The target is a nucleotidyltransferase from the candidate phyla of bacteria, with this sequence: MNLIDELFTVIDCLNRARINYAICGGIAVIIHGYPRLTKDIDIMILSEDRERVGESMKEIGYDISSGIIPFDVGKETERQVFRIIKIEGEDFLSLDFIMVSPFLEEVWQTREIQKLEKRNIVVVSREGLARMKRIAKRPQDIADLVNLGLEETDDS

The starting design is a helical minibinder of 84 residues: RELSPDERALADSLASALERFAAATPDPERVGERYVDVALTFLPPHLSPAAQRRLLRDLYLERVRDIPDPREAARYVVRAMASL

Folding the sequences together gives this model.
Amino acid sequence: MNLIDELFTVIDCLNRARINYAICGGIAVIIHGYPRLTKDIDIMILSEDRERVGESMKEIGYDISSGIIPFDVGKETERQVFRIIKIEGEDFLSLDFIMVSPFLEEVWQTREIQKLEKRNIVVVSREGLARMKRIAKRPQDIADLVNLGLEETDDS
Amino acid sequence: RELSPDERALADSLASALERFAAATPDPERVGERYVDVALTFLPPHLSPAAQRRLLRDLYLERVRDIPDPREAARYVVRAMASL
């Protein structure tokens, strides 16, 4: 499966359903100017849209779901992820929907329209992307911050 | 033990993934690797490796109850657990 072709397939499906979204994660790193390999599609959505998103994604082959995965339960950074996969042959592609939480509200409100391959897409801002990666703190997230020039100099 | 509705839905999802991978290749080791890849994608990230294995076992046992042939059920277990 080609990741960018699948991204456009997902976005076209969301647009047909009139579901607001924002691209985040590794694809957002690429959009903001640091090309790197990524294996997953990460998209922010409103929690109220989760069921409609799940039904719409089945139409394009994303039909095996994790259910809701909670992160940082009990913390200010608490959030929920809805993960769906599409299987073709021996391969699969993971599609992560990150639901907007109070902590992520500013990231959602500052989402912006950019061009990707001559098409308009909605993506989190550079600042919004940095905020999401600072709470995730995986080695790839730290590397992305460095490569985009978004690392905090005051890490206290 | 009794699974919650969310855990039963997860078990059904993992069983569906296993069935699709098994249809794509006859090699049970490769099927097991893909199943584990999906399972690790889906499991709560805060669980210890031991807790993840216990949850996978419980999810699998729920699915196996619907496989009446004991030899087929045993084969299903081996494919699901080959890479754990």

The site on the target combines strands and loops. The strands offer hydrophobic side chains, including I69, F71, I85, I87 and F92, along with the charged R83. One loop carries D63, I64, S65 and S66, and another carries G89 and E90. The binder faces them mainly with its first two helices. All structures and outcomes here are computed predictions, and none is measured. Each trial makes replacements in the best design so far, called the parent sequence, and is judged against it.

Trial 1 makes the replacements L10F and T41A. Binder L10, in helix 1, grazes target S66, while T41, in helix 2, rests against target R83 and forms a backbone hydrogen bond to it. The pair is predicted to be strongly damaging. No reliable bound arrangement emerges, so the cause is uncertain: the added ring may crowd the loop, or alanine may supply too little packing.

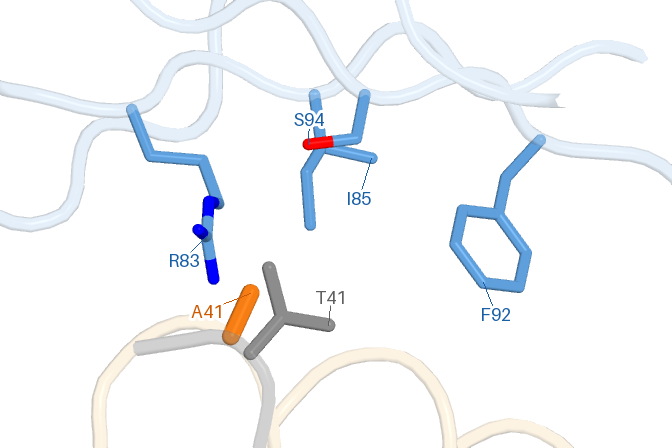
T41A beside target R83, I85, F92 and S94, with the old side chain in gray, the new one in orange and target residues in blue. Dashes in these pictures mark polar contacts in a single prediction; the text goes by what most predictions agree on, which may be fewer bonds.

Trial 2 combines S13T and D37L. In helix 1, S13 hydrogen-bonds to the backbone of target S65, and in helix 2, D37 lies against target F92. These replacements are predicted to be very damaging, and the binder cannot be placed with confidence. Both add branched bulk that may fit poorly, but their effects cannot be separated.

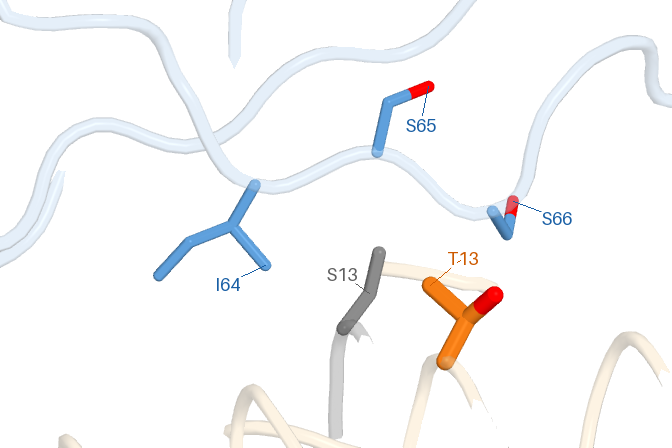
S13T next to target I64, S65 and S66.

Trial 3 introduces F21R, R34W and V38I. The helix 1 residue F21 contacts target I87, E90 and F92. On helix 2, R34 skims target E90, D91 and F92, and V38 meets target I85 and F92. The prediction is a severely damaging effect, with no dependable model of the complex. Putting a charge where a ring covers hydrophobic residues is one plausible cause.

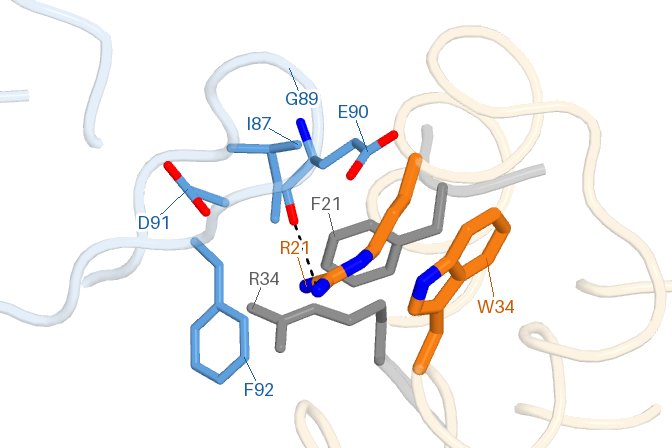
F21R and R34W near target I87, E90, D91 and F92.

Trial 4 tests V38E and P45E. Binder V38 sits on target I85 and F92, and P45, in the loop after helix 2, sits on target I69 and F71. Together they are predicted to be highly damaging. The binder's position becomes uncertain, possibly because carboxylates are costly to pull out of water and onto nonpolar patches.

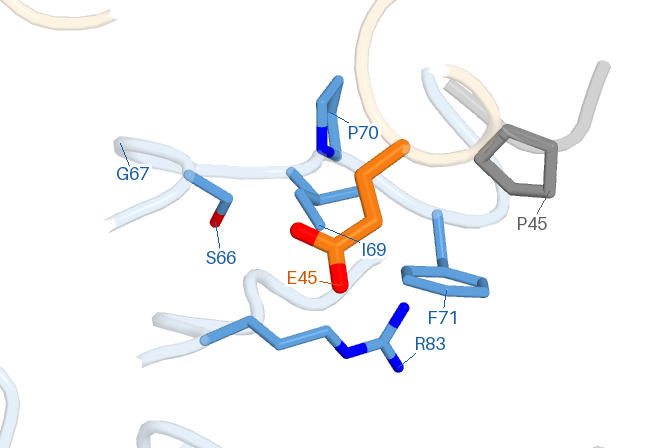
P45E, with the variant overlaid on the parent's pose, near target I69, P70, F71 and R83.

Trial 5 changes helix 1 with R20G and A24P. R20 forms a salt bridge with target D63 and lies along I64 and I87, while binder A24 touches target G89. A strongly damaging effect is predicted, and no trustworthy pose results. Glycine cannot supply the arginine's contacts, and both glycine and proline tend to destabilize helices, so the fold may suffer too.

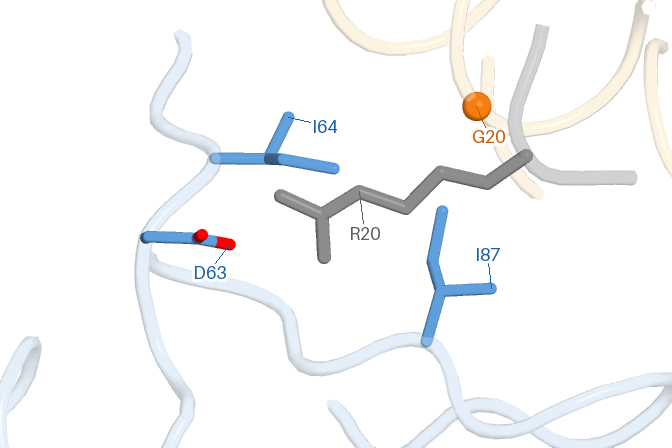
R20G beside target D63, I64 and I87.

Trial 6 pairs S13A with M81I. S13 makes the hydrogen bond to the backbone of target S65, whereas M81, in helix 4, has no consistent contact with the target. This combination is predicted to be advantageous, and both replacements enter the parent sequence. Binder A13 and A9 now rest on target S66 and binder R34 meets target E90, though P45 loses target F71. The hydrogen bond appears dispensable. A small, helix-favoring alanine may suit this spot, although I81 could also contribute.

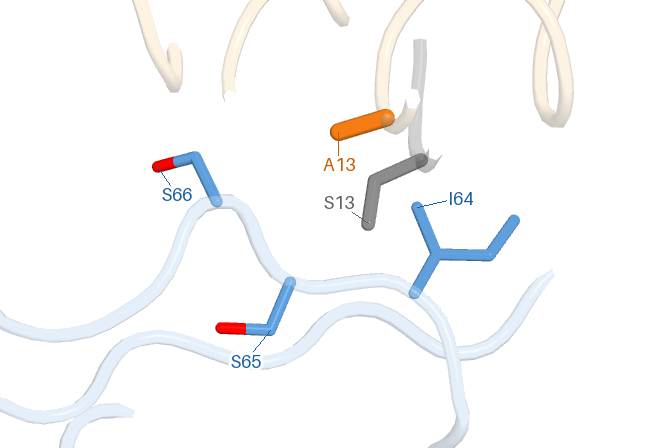
S13A alongside target I64, S65 and S66.

Trial 7 makes A9P, S16V and A80G. In helix 1, A9 touches target S66 and S16 touches target I64, while A80, in helix 4, has no steady partner on the target. The set is predicted to be damaging. P9 and V16 keep the same partners. Binder P45 gains target I69 and F71, but A13 and R34 lose target S66 and E90, respectively. These exchanges do not clearly explain the result, and glycine may be weakening helix 4.

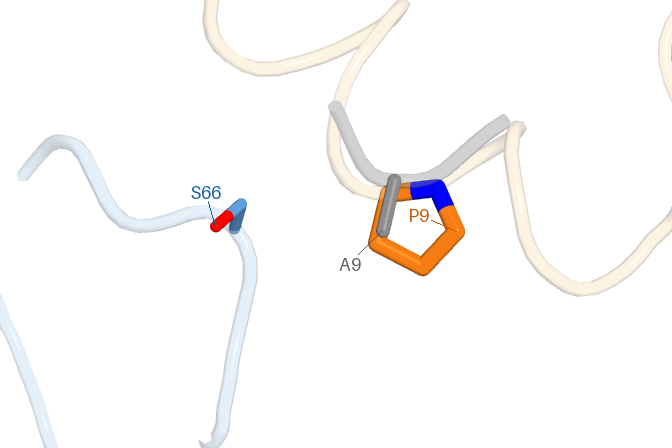
A9P next to target S66.

Trial 8 brings S4T, F42L and P70A. Of these binder residues, only F42 in helix 2 steadily meets the target, spanning I64, S65, S66, R83 and I85. The predicted effect is advantageous, so all three are carried forward. L42 keeps just target R83 and I85, binder T41 gains target I85, and P45 gains target I69 and F71. Meanwhile, binder A9, A13 and S16 lose their packing against the target loop. The smaller leucine may let helix 2 settle onto the strands, though its effect is not isolated.

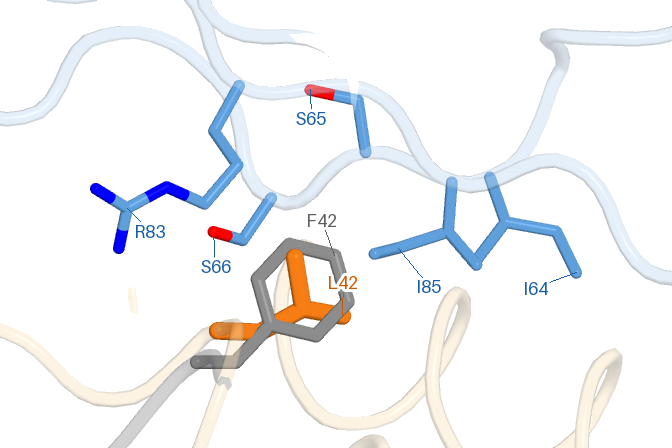
F42L among target I64, S65, S66, R83 and I85.

Trial 9 applies A9R, R20N and F21L to helix 1. A9 brushes target S65 and S66, R20 pairs with target D63 and covers I64 and I87, and binder F21 contacts target I87, E90 and F92. The combination is predicted to be severely damaging. R9 still only brushes the loop, while N20 and L21 each retain target I87 alone. Among other shifts, binder T25 loses a hydrogen bond to target E90. Losing the salt bridge and the ring's broad coverage is a likely explanation.

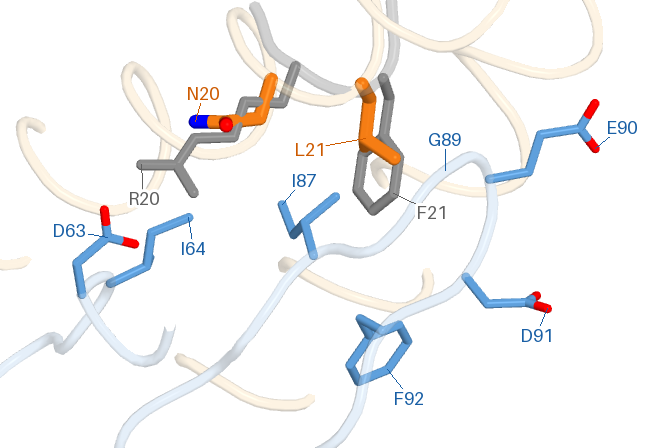
F21L and R20N near target D63, I64, I87, E90 and F92.

Trial 10 tries A17L and L42M. A17, in helix 1, lightly touches target I64 and I87, and L42 rests on target R83 and I85. These are predicted to be very damaging. L17 packs against target I87, and M42 trades target R83 for S65. Other contacts appear, but binder D37 and T41 lose target F92 and I85, respectively. The longer side chains may shift helix 2 from its seat on the strands.

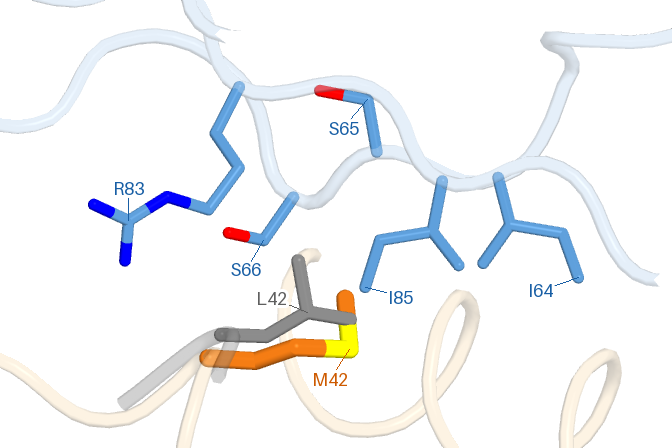
L42M among target I64, S65, S66, R83 and I85.

Trial 11 combines A9P, E72P and L84I. A9 grazes target S65 and S66, while binder E72 in helix 4 and L84 at the chain's end make no lasting target contact. The set is predicted to be advantageous and joins the parent sequence. P9 sits against target S66, P72 and I84 stay out of contact, and T25 loses its hydrogen bond to target E90. Prolines near the beginnings of helices may help fix the binder's shape, but the contacts alone explain little.

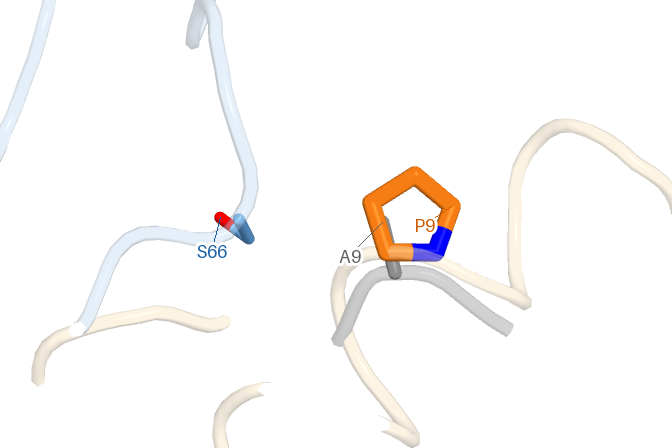
A9P beside target S66.

Trial 12 introduces L10D, F21W and L42Q. L10 now packs against target S66, F21 against target I87 and E90, and L42 against target R83 and I85. A highly damaging outcome is predicted. W21 adds target F92 and a hydrogen bond to the backbone of D91, and binder D6 and E7 reach target I68 and P70. However, D10 only skims target S65, and Q42 leaves the strands for target S66. The new contacts apparently do not compensate for turning two leucines polar, though tryptophan may share the blame.

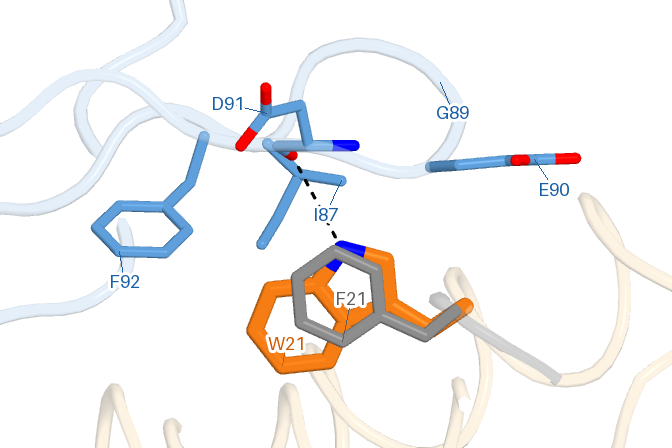
F21W near target I87, E90, D91 and F92.

Trial 13 makes A13M, R20W and D37F. A13 touches target S65, R20 engages target D63, I64 and I87, and D37 lies on target F92. The replacements are predicted to be strongly damaging, leaving no credible placement of the binder. All three are bulky and tryptophan cannot form the salt bridge, so crowding and lost charge pairing are both possible.

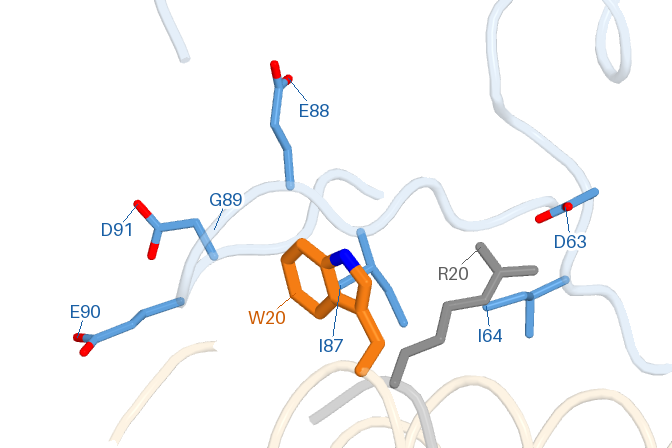
R20W beside target D63, I64, I87 and E90.

Trial 14 pairs S16V with E33R. S16 makes slight contact with target I64, and E33, in helix 2, has no regular target partner. They are predicted to be tolerated, with essentially no change, and the parent sequence stays. V16 packs onto target I64 while A13 loses target S65, perhaps an even trade. Since A9P and S16V have each now appeared without harm, A80G is the main suspect in trial 7, although the backgrounds differ.

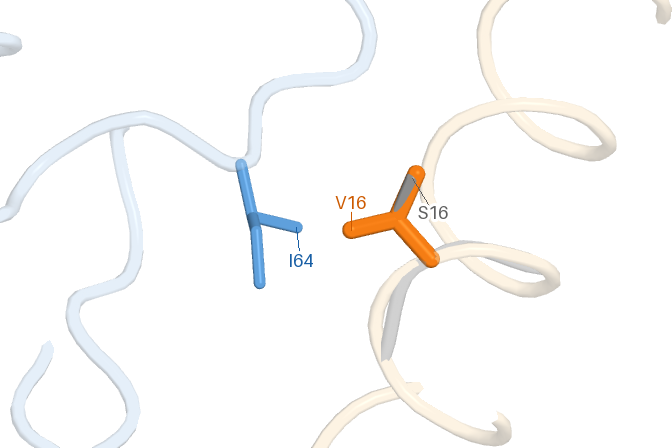
S16V next to target I64.

Trial 15 tests P9R, T41A and L42F. P9 touches target S66, T41 has its backbone hydrogen bond to target R83 and meets I85, and binder L42 contacts both of those residues. The predicted result is very damaging. R9 only grazes target S66, and A41 keeps the hydrogen bond but loses target I85. F42 again reaches the target loop, while P45 loses target I69 and F71. This roughly reverses trial 8, suggesting that packing on the strands matters more than extra loop contact.

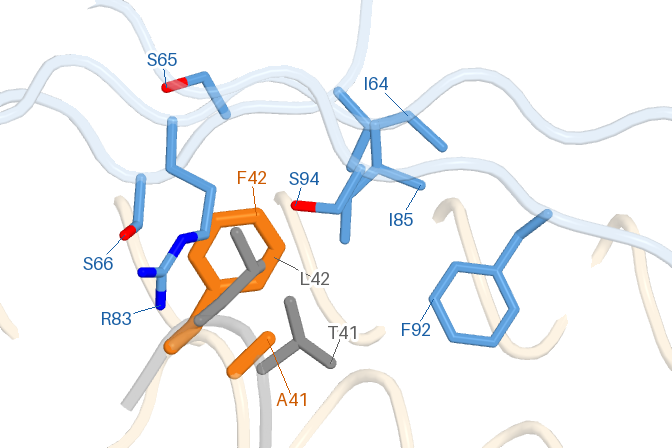
L42F and T41A among target I64, S65, S66, R83, I85 and F92.

Trial 16 applies R34M and P45D. R34 skims target E90 and F92, and P45 rests on target I69 and F71. This pair is predicted to be damaging. M34 packs against target E90, which regains its hydrogen bond from binder T25 but loses binder F21. D45 holds no steady contact. As may be true in trial 4, an acid probably suits this hydrophobic patch poorly.

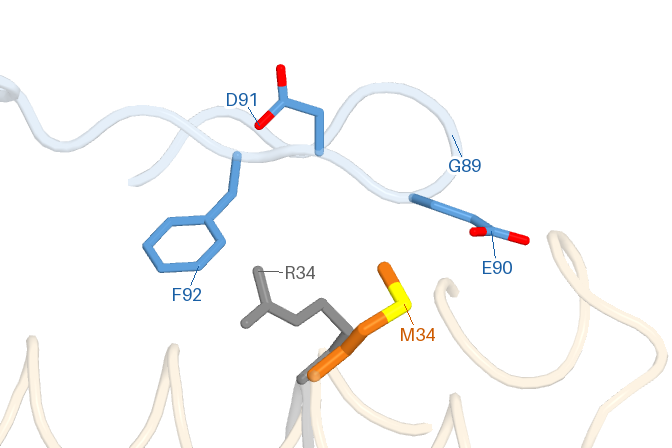
R34M near target G89, E90, D91 and F92.

Trial 17 makes A51E and D66G in binder helix 3, where neither residue consistently touches the target. The replacements are predicted to be tolerated, with a neutral effect, and are not kept. Neither new residue gains a steady contact, which probably explains the lack of change.

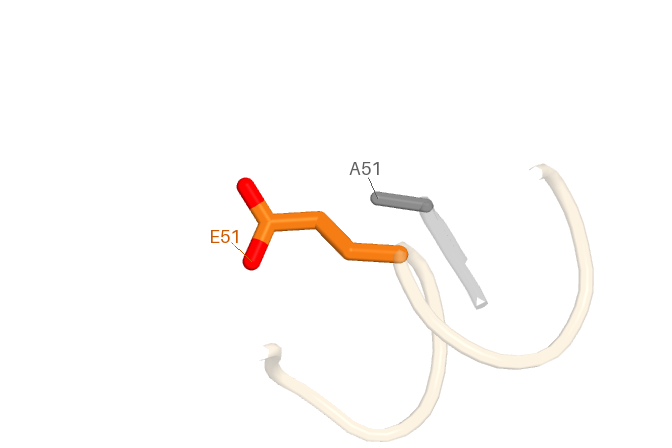
A51E, with no target residue close enough to be drawn.

The best design comes from trial 11 and is predicted to be far better than the start. It carries S4T, A9P, S13A, F42L, P70A, E72P, M81I and L84I: RELTPDERPLADALASALERFAAATPDPERVGERYVDVALTLLPPHLSPAAQRRLLRDLYLERVRDIPDARPAARYVVRAIASI

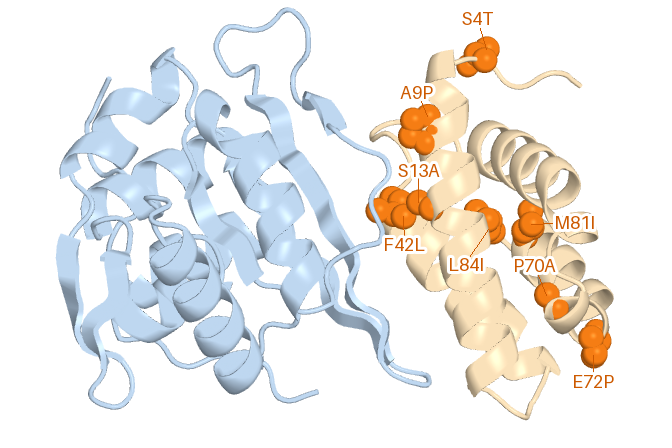
The whole final complex, with the target in pale blue, the binder in pale orange and side chains that differ from the start as orange spheres.

For this target, the predictions favor compact side chains seated on the strands. Binder T41 and L42 cover target R83 and I85, binder D37 and V38 cover target F92, and binder P45 covers target I69 and F71. At position 42, designs with leucine fare better than those with phenylalanine, methionine or glutamine.

On helix 1, they favor arginine at 20 to pair with target D63 and lie across I64 and I87, and phenylalanine at 21 to cover target I87 and E90. Binder A24 and T25 meet the target's G89 and E90 loop, where binder R30 adds a salt bridge. Against target S65 and S66, modest nonpolar residues are preferred, namely P9, L10 and A13.

The predictions disfavor charges facing the hydrophobic patches, loss of the R20 salt bridge, and extra bulk at binder positions 13, 17, 37 and 42. Because every trial changes several residues, these preferences remain inferences. Together they suggest that keeping helix 2 and its following loop settled on the strands counts for more than adding contacts elsewhere.